The target was adenylate kinase from Gammaproteobacteria.

Target sequence: MKRIAVFGKPGGGKSTFSKQLAKKLEVSLYPLDLFEYLADGTRVDAETYKAKHDEIIQSQSWIIEGLGTFESFYQRLDAADTLIYIDLPYSVHYRWVIKRFVMSLFRKPEGWPEGSNVFKGTVASLKTLKLCPKFWNEKFLNDLYEKYLDKNIFVIRSVSALNAHCLEFCLDVYRRS

Starting minibinder sequence: SEELNRELGRLRAIVIVHLAEEGSSFLKFQLNRMLDRIIEIQETGTDEDLESIKKSVEMYINIFSQ

Here is the predicted structure of the unmutated complex.
Amino acid sequence: MKRIAVFGKPGGGKSTFSKQLAKKLEVSLYPLDLFEYLADGTRVDAETYKAKHDEIIQSQSWIIEGLGTFESFYQRLDAADTLIYIDLPYSVHYRWVIKRFVMSLFRKPEGWPEGSNVFKGTVASLKTLKLCPKFWNEKFLNDLYEKYLDKNIFVIRSVSALNAHCLEFCLDVYRRS
Amino acid sequence: SEELNRELGRLRAIVIVHLAEEGSSFLKFQLNRMLDRIIEIQETGTDEDLESIKKSVEMYINIFSQ
Repeated sequence: MKRIAVFGKPGGGKSTFSKQLAKKLEVSLYPLDLFEYLADGTRVDAETYKAKHDEIIQSQSWIIEGLGTFESFYQRLDAADTLIYIDLPYSVHYRWVIKRFVMSLFRKPEGWPEGSNVFKGTVASLKTLKLCPKFWNEKFLNDLYEKYLDKNIFVIRSVSALNAHCLEFCLDVYRRS
Repeated sequence: SEELNRELGRLRAIVIVHLAEEGSSFLKFQLNRMLDRIIEIQETGTDEDLESIKKSVEMYINIFSQ
């Protein structure tokens, strides 16, 4: 497995899991910070985003975590050989989003990113979690299996499985090579 | 092509209407990216680009705008 897409609801530990996986597999990690915001609240323009994304997914090995745009998400799923869907219980996702907000209050200088901007970001993530049942659902998972029968698909539904799968991926890649 | 531009104009109008009504920052981001892509395709795009963005607009309508 050399081209890996990691995706799922906000607050599921995709970033931490992907960093650990990239280190163990010695594969480049490309977080989709391009999707969210720059530090000043501006977004990368659409042409630049598409060009960077196209360049990465055409390469021989990569780990991309996140959704990005809907268009690029499905292009990425098509290009990947391995799909990792992190789908923890909603209580875990909500708790981890709130935890990040609380931790950000103690780590950011009051004078640079406004506390209201951090608060607005957290509210946006919570609102996104309310939308997740419309998209991140059993129909999505069934469609994923139907369309990508020939790919390695891993679905992670608990924190303990998340930790165990990181170890198992290292063992699985070792055994398959 | 004239047909390509007509379809892109239709998609652009749909996205603009939905942007005005959308309250979610996440979905507003998605709609804004669709609009940016439509404008790009109007300038230099192909039928393949049209089909790609058309699927995204249709997915938004079917999943989120109901």

Every structure and every judgment of binding here was computed, not measured by experiment.

The first design changed Ile53 to Met in the binder's third helix, where the isoleucine only grazed the target's Glu71. It ranked worse than the starting sequence, which remained the best design so far. Methionine was just as marginal a contact. Elsewhere, the binder's Ser52 stopped packing against target Glu71, while its Glu40 gained a hydrogen bond to the backbone of target Glu47. These mixed shifts offered no clear explanation.

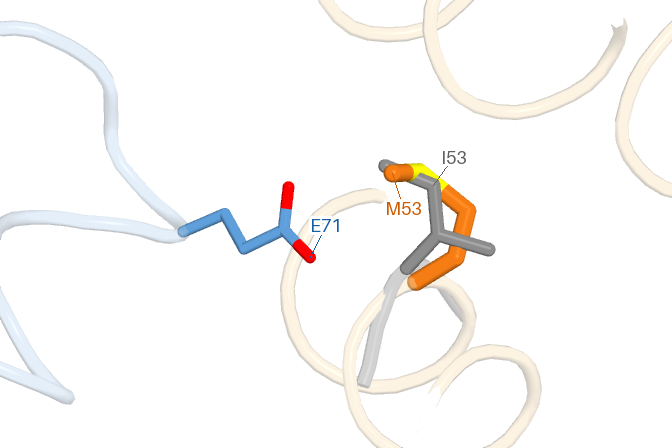
Ile53 to Met is shown near target Glu71, with the old side chain in gray, the new one in orange and the target in blue. Throughout, dashed lines are the polar contacts of just the one model drawn; the discussion ignores those that don't recur across predictions.

The next replacement was Ser24 to His, in a binder loop where the serine lay at the edge of contact with the target's Leu131. This was predicted to improve binding. Histidine rested against target Lys127 and Leu131 and formed a hydrogen bond to the Lys127 backbone. Its ring offered both a flat packing surface and polar nitrogens, and probably bridged a gap that serine was too short to cross. His24 was carried forward.

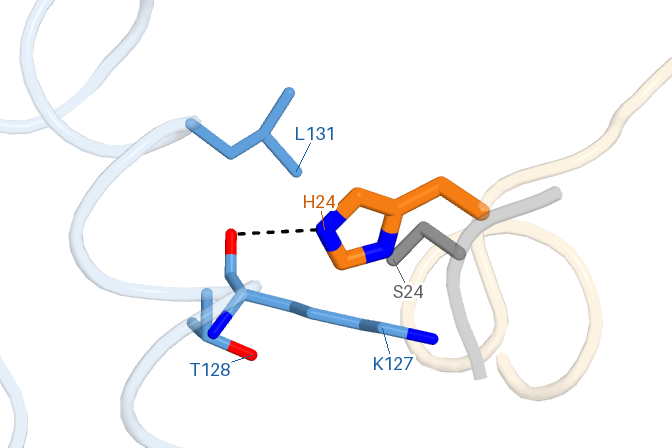
Ser24 to His is shown with target Lys127, Thr128 and Leu131.

Phe29 to Tyr, in the binder's second helix, was then combined with Ile53 to Arg. The phenylalanine had leaned on the target's Arg43, and the isoleucine had scarcely reached its Glu71. The pair ranked far worse than the best design so far and was dropped. Tyr29 kept the Arg43 contact and added a hydrogen bond to target Glu36, while Arg53 formed a salt bridge with Glu71. However, binder Arg33 lost contact with target Ala46, and binder Ser52 lost a hydrogen bond to target Gln75. The new polar contacts may not have repaid the cost of shedding water, though neither replacement could be blamed alone.

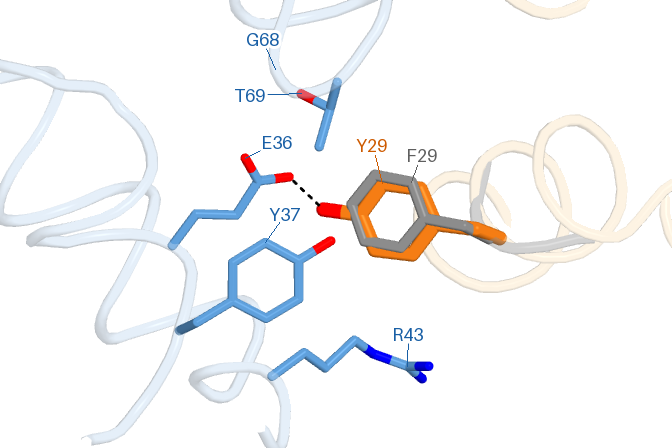
Phe29 to Tyr is shown among target residues including Glu36, Tyr37 and Arg43.

In the third helix, Ser56 to Gly removed a binder side chain that had hydrogen-bonded to the backbone of target Glu71. The ranking stayed about the same, and serine was retained. Glycine only skimmed target Phe70 and Glu71, but the binder's Tyr60 and Ile53 now met those residues, respectively. This added packing may have offset the missing bond.

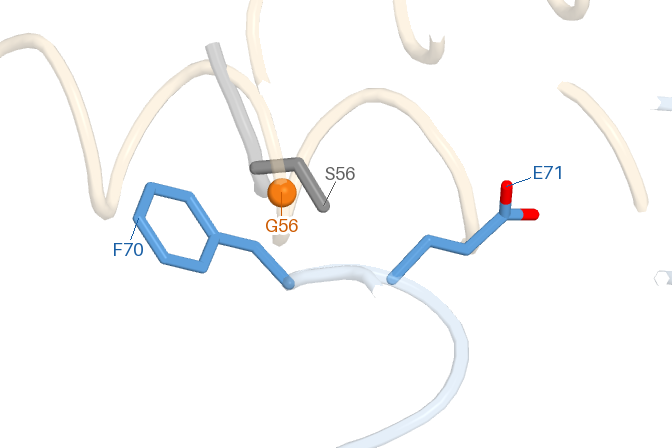
Ser56 to Gly is shown beside target Phe70 and Glu71.

Another design changed Gln30 to Met in the binder's second helix. The glutamine had hydrogen-bonded to the target backbone at Gly68 and Phe70 while lying against Thr69 and Phe70. The replacement was predicted to destabilize the complex greatly and was not kept. Methionine still touched Phe70 but made neither hydrogen bond, and the binder's Phe26 and Met34 lost contact with that ring. Because the two side chains were similar in size, the likely cause was loss of the amide, which seemed to hold the helix in place on this target loop.

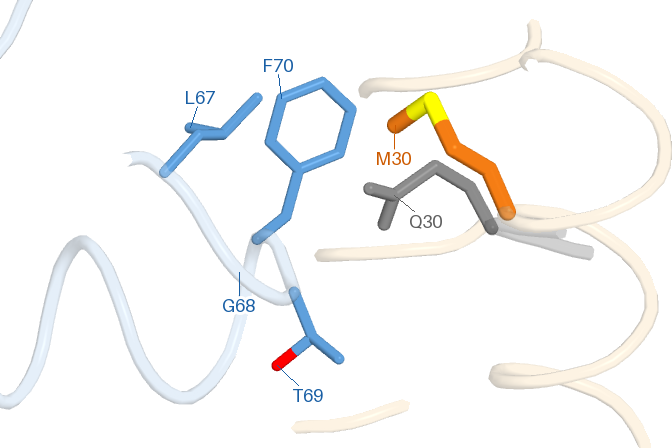
Gln30 to Met is shown with target Leu67, Gly68, Thr69 and Phe70.

Arg37 to Lys and Ile63 to Leu came together. On the binder's second helix, Arg37 had formed a salt bridge with target Glu71 and lain against the like-charged target Lys50; on the third, Ile63 had touched target Lys134 and Phe135. Predicted binding was severely impaired, and both replacements were discarded. Lys37 lost the salt bridge yet stayed close to Lys50, and Leu63 kept only the Phe135 contact. The shorter lysine plausibly preserved the repulsion without the attraction, although its effect could not be separated from that of the leucine.

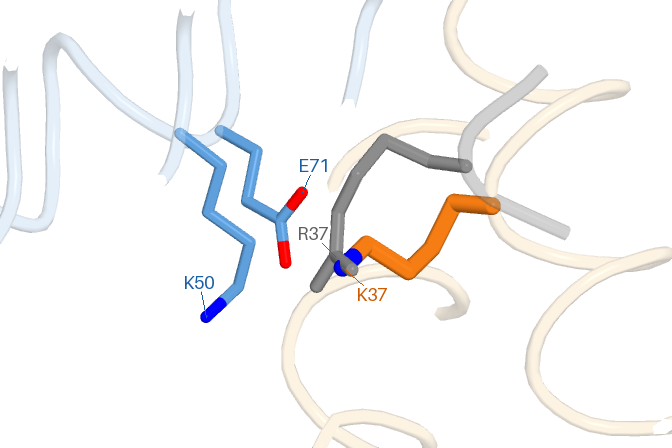
Arg37 to Lys is shown with target Lys50 and Glu71.

The following design paired Leu27 to Ile, in the binder's second helix, with Met59 to Tyr, in its third. Leu27 had contacted the target's Leu131, and Met59 had nestled among its aromatic Phe70, Tyr74 and Phe135. This design ranked far worse and was set aside. Both new residues kept those partners, and Tyr59 added a hydrogen bond to Tyr74, but binder Ser56 lost its bond to the backbone of target Glu71. A rigid ring may have displaced the third helix, or isoleucine's branching may have suited the second less well; the contacts did not settle the question.

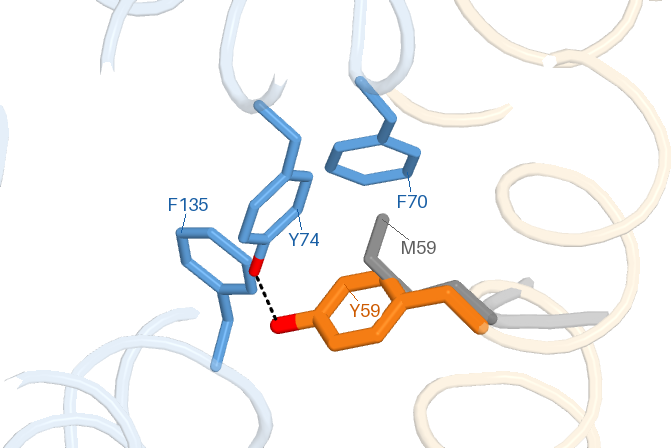
Met59 to Tyr is shown among target Phe70, Tyr74 and Phe135.

Phe26 to Asp and Arg37 to Asn both fell in the binder's second helix. Phe26 had covered the target's Leu67 and Phe70, while Arg37 had supplied the salt bridge to its Glu71. Together they were predicted to destabilize the complex severely, and neither was kept. The binder could no longer be placed reliably, so new contacts could not be assigned. A charge facing a hydrophobic patch and the loss of an ion pair were both plausible causes.

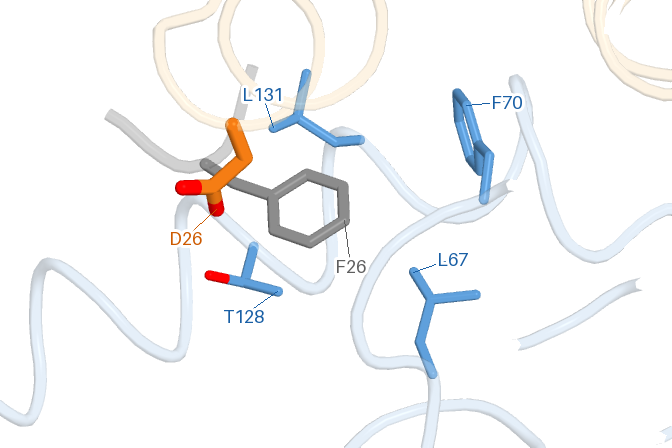
Phe26 to Asp is shown with target Leu67, Phe70, Thr128 and Leu131.

Farther along that helix, Glu40 to Gln neutralized a binder residue that had rested against the target's similarly negative Glu47. Predicted binding was essentially unchanged, so glutamate stayed. Glutamine preserved the contact without the like charge, suggesting that the repulsion had cost little, perhaps because water screened it.

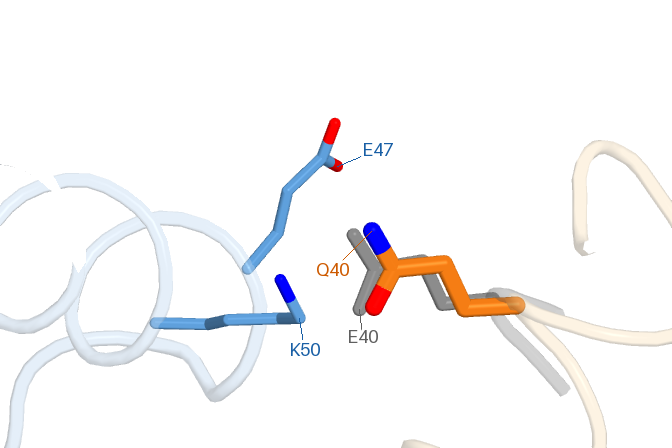
Glu40 to Gln is shown near target Glu47 and Lys50.

Arg33 to Glu reversed a charge in the binder's second helix. The arginine had hydrogen-bonded to the backbone of target Val44 and touched target Ala46 and Thr69. The design ranked worse and was not pursued. Glutamate retained only the Thr69 contact, and the binder's Met34 and Asp36 lost their packing against target Phe70 and Ala46, respectively. The shorter, acidic side chain probably filled the site less well, and it could not donate the hydrogen bond.

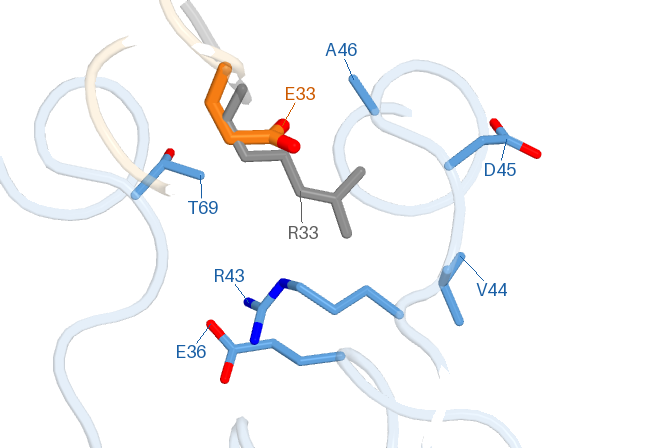
Arg33 to Glu is shown with target residues including Val44, Ala46 and Thr69.

Next came Gln30 to Val with Met59 to Val. These binder positions had provided, respectively, the hydrogen bonds to the target backbone at Gly68 and Phe70 and the packing among its Phe70, Tyr74 and Phe135. The combination was predicted to impair binding greatly and was rejected. No dependable arrangement of the complex emerged. Valine, short and poorly suited to helices, probably could neither replace the amide nor reach the aromatic cluster, but the share of each replacement remained unknown.

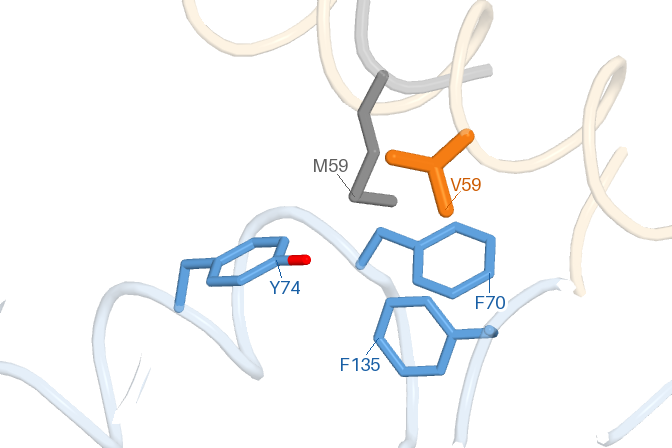
Met59 to Val is shown with target Phe70, Tyr74 and Phe135.

Arg33 to Phe and Glu40 to Tyr put aromatic rings on the binder's second helix. Arg33 had engaged the target's Val44, Ala46 and Thr69, and Glu40 its Glu47. The design ranked about level with the best design so far, which was retained. Phe33 gave up the Val44 hydrogen bond but lay against target Arg43, Ala46, Tyr49 and Thr69, while Tyr40 still met Glu47. Binder Asp36 also gained a salt bridge to target Arg43. These gains may have balanced the lost bond, and position 33 evidently did not require a positive charge.

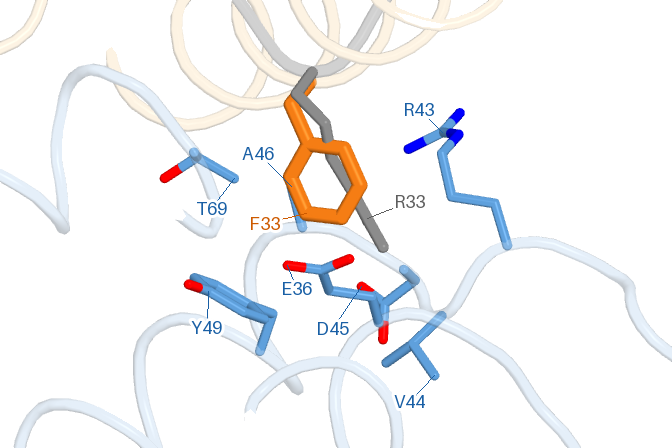
Arg33 to Phe is shown among target residues including Arg43, Ala46, Tyr49 and Thr69.

Near the end of the binder's third helix, Phe64 to Lys replaced a ring that had contacted target Phe70, Lys134 and Phe135. The predicted stability of the complex hardly moved, and phenylalanine was kept. Lys64 found no lasting partner, but binder Asp49 gained a salt bridge with target Lys50, and binder Lys55 settled against target Tyr74. Either these contacts compensated, or the ring had contributed less than its position suggested.

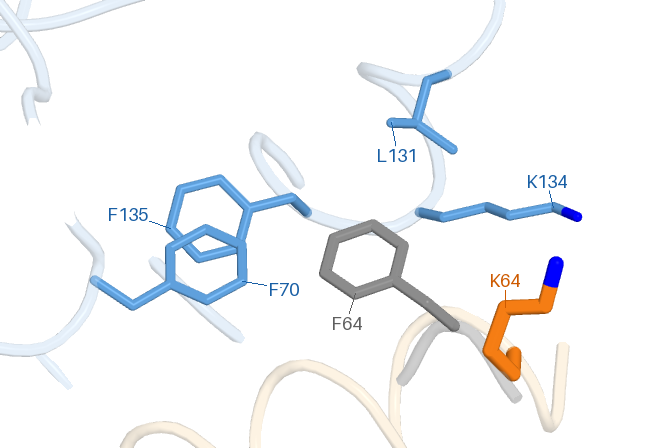
Phe64 to Lys is shown with target Phe70, Leu131, Lys134 and Phe135.

Phe29 to Gly was then tried alongside Glu40 to Gln, at binder positions that had touched the target's Arg43 and Glu47, respectively. There was no appreciable change in rank, and neither was adopted. Gly29 only brushed Arg43, and Gln40 stayed against Glu47. Binder Arg33 traded its contacts with target Val44 and Ala46 for a salt bridge to target Glu36. Since Gln40 alone had been neutral, the ring at position 29 appeared dispensable, perhaps because the arginine could rearrange.

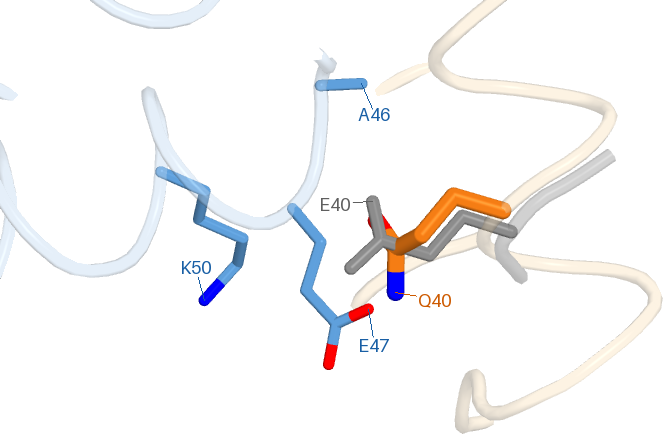
Glu40 to Gln is shown beside target Ala46, Glu47 and Lys50.

Glu40 to Ile placed a hydrophobic side chain where the binder's glutamate had met target Glu47. Predicted binding remained much the same, and glutamate again stayed. Isoleucine touched target Ala46 as well as Glu47, but this position probably lay too near the rim of the interface for the extra contact to matter.

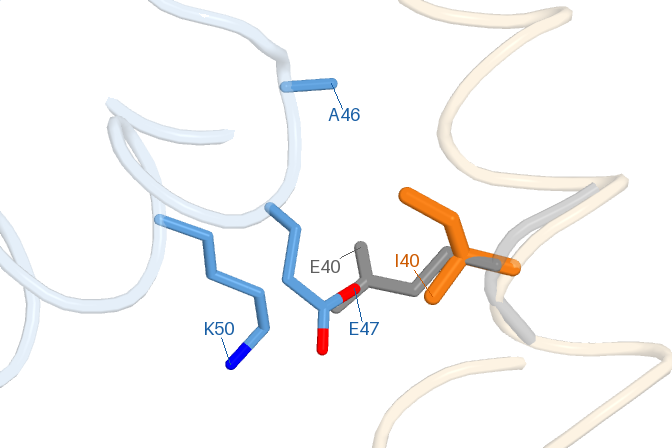
Glu40 to Ile is shown with target Ala46, Glu47 and Lys50.

Arg33 to Met was combined with Met59 to Leu. The binder's arginine had bonded to the backbone of target Val44 and touched Ala46 and Thr69, while its methionine had sat among target Phe70, Tyr74 and Phe135. The pair was predicted to stabilize the complex, and both replacements were kept. Met33 lost the hydrogen bond but fitted against target Arg43, Asp45, Ala46, Tyr49 and Thr69, and Leu59 preserved the aromatic contacts. Binder Phe29 also reached target Glu36 and Tyr37, and binder Asn32 met target Arg43. A flexible, uncharged side chain may have let the helix settle closer to this positively charged arginine, although leucine could also have contributed.

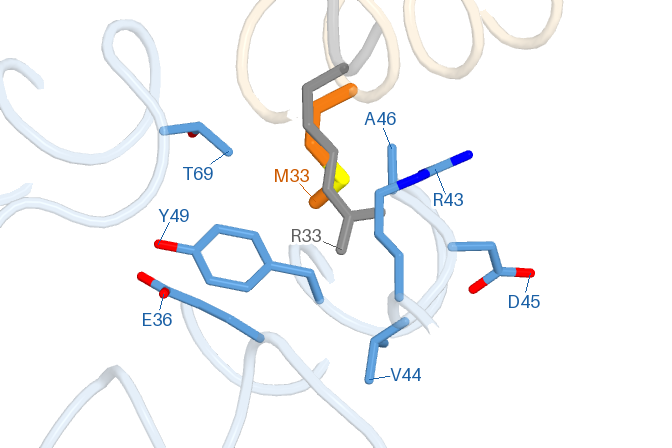
Arg33 to Met is shown among target residues including Arg43, Asp45, Ala46, Tyr49 and Thr69.

The best design overall thus carried Ser24 to His, Arg33 to Met and Met59 to Leu. It ranked far better than the starting sequence, and its interface was predicted with confidence.

Final sequence: SEELNRELGRLRAIVIVHLAEEGHSFLKFQLNMMLDRIIEIQETGTDEDLESIKKSVELYINIFSQ

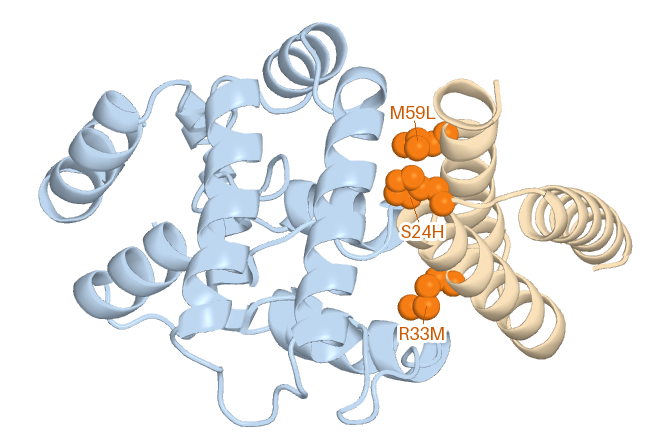
The whole final complex is shown with the target in pale blue, the binder in pale orange and the side chains that differ from the start as orange spheres.

The predictions favored a binder that surrounded the target's Phe70 with hydrophobic side chains, including Phe26, Met34 and a leucine or methionine at position 59, while the amide of Gln30 bonded to the neighboring target backbone. They also favored histidine at binder position 24, reaching target Lys127 and Leu131, and arginine at 37, paired with target Glu71. At binder position 33, methionine did best, though it was tested only with Leu59. Position 40 accepted varied chemistry, and Gly29, Gly56 and Lys64 were tolerated.

The binder replacements disfavored on their own were Met30, Glu33 and Met53. Pairs that shortened Arg37, put tyrosine or valine at position 59, or combined Tyr29 with Arg53 fared very poorly, although the individual causes were unresolved. Overall, the predictions favored preserving the hydrogen bonds of Gln30 and the salt bridge of Arg37 while extending the packing around them.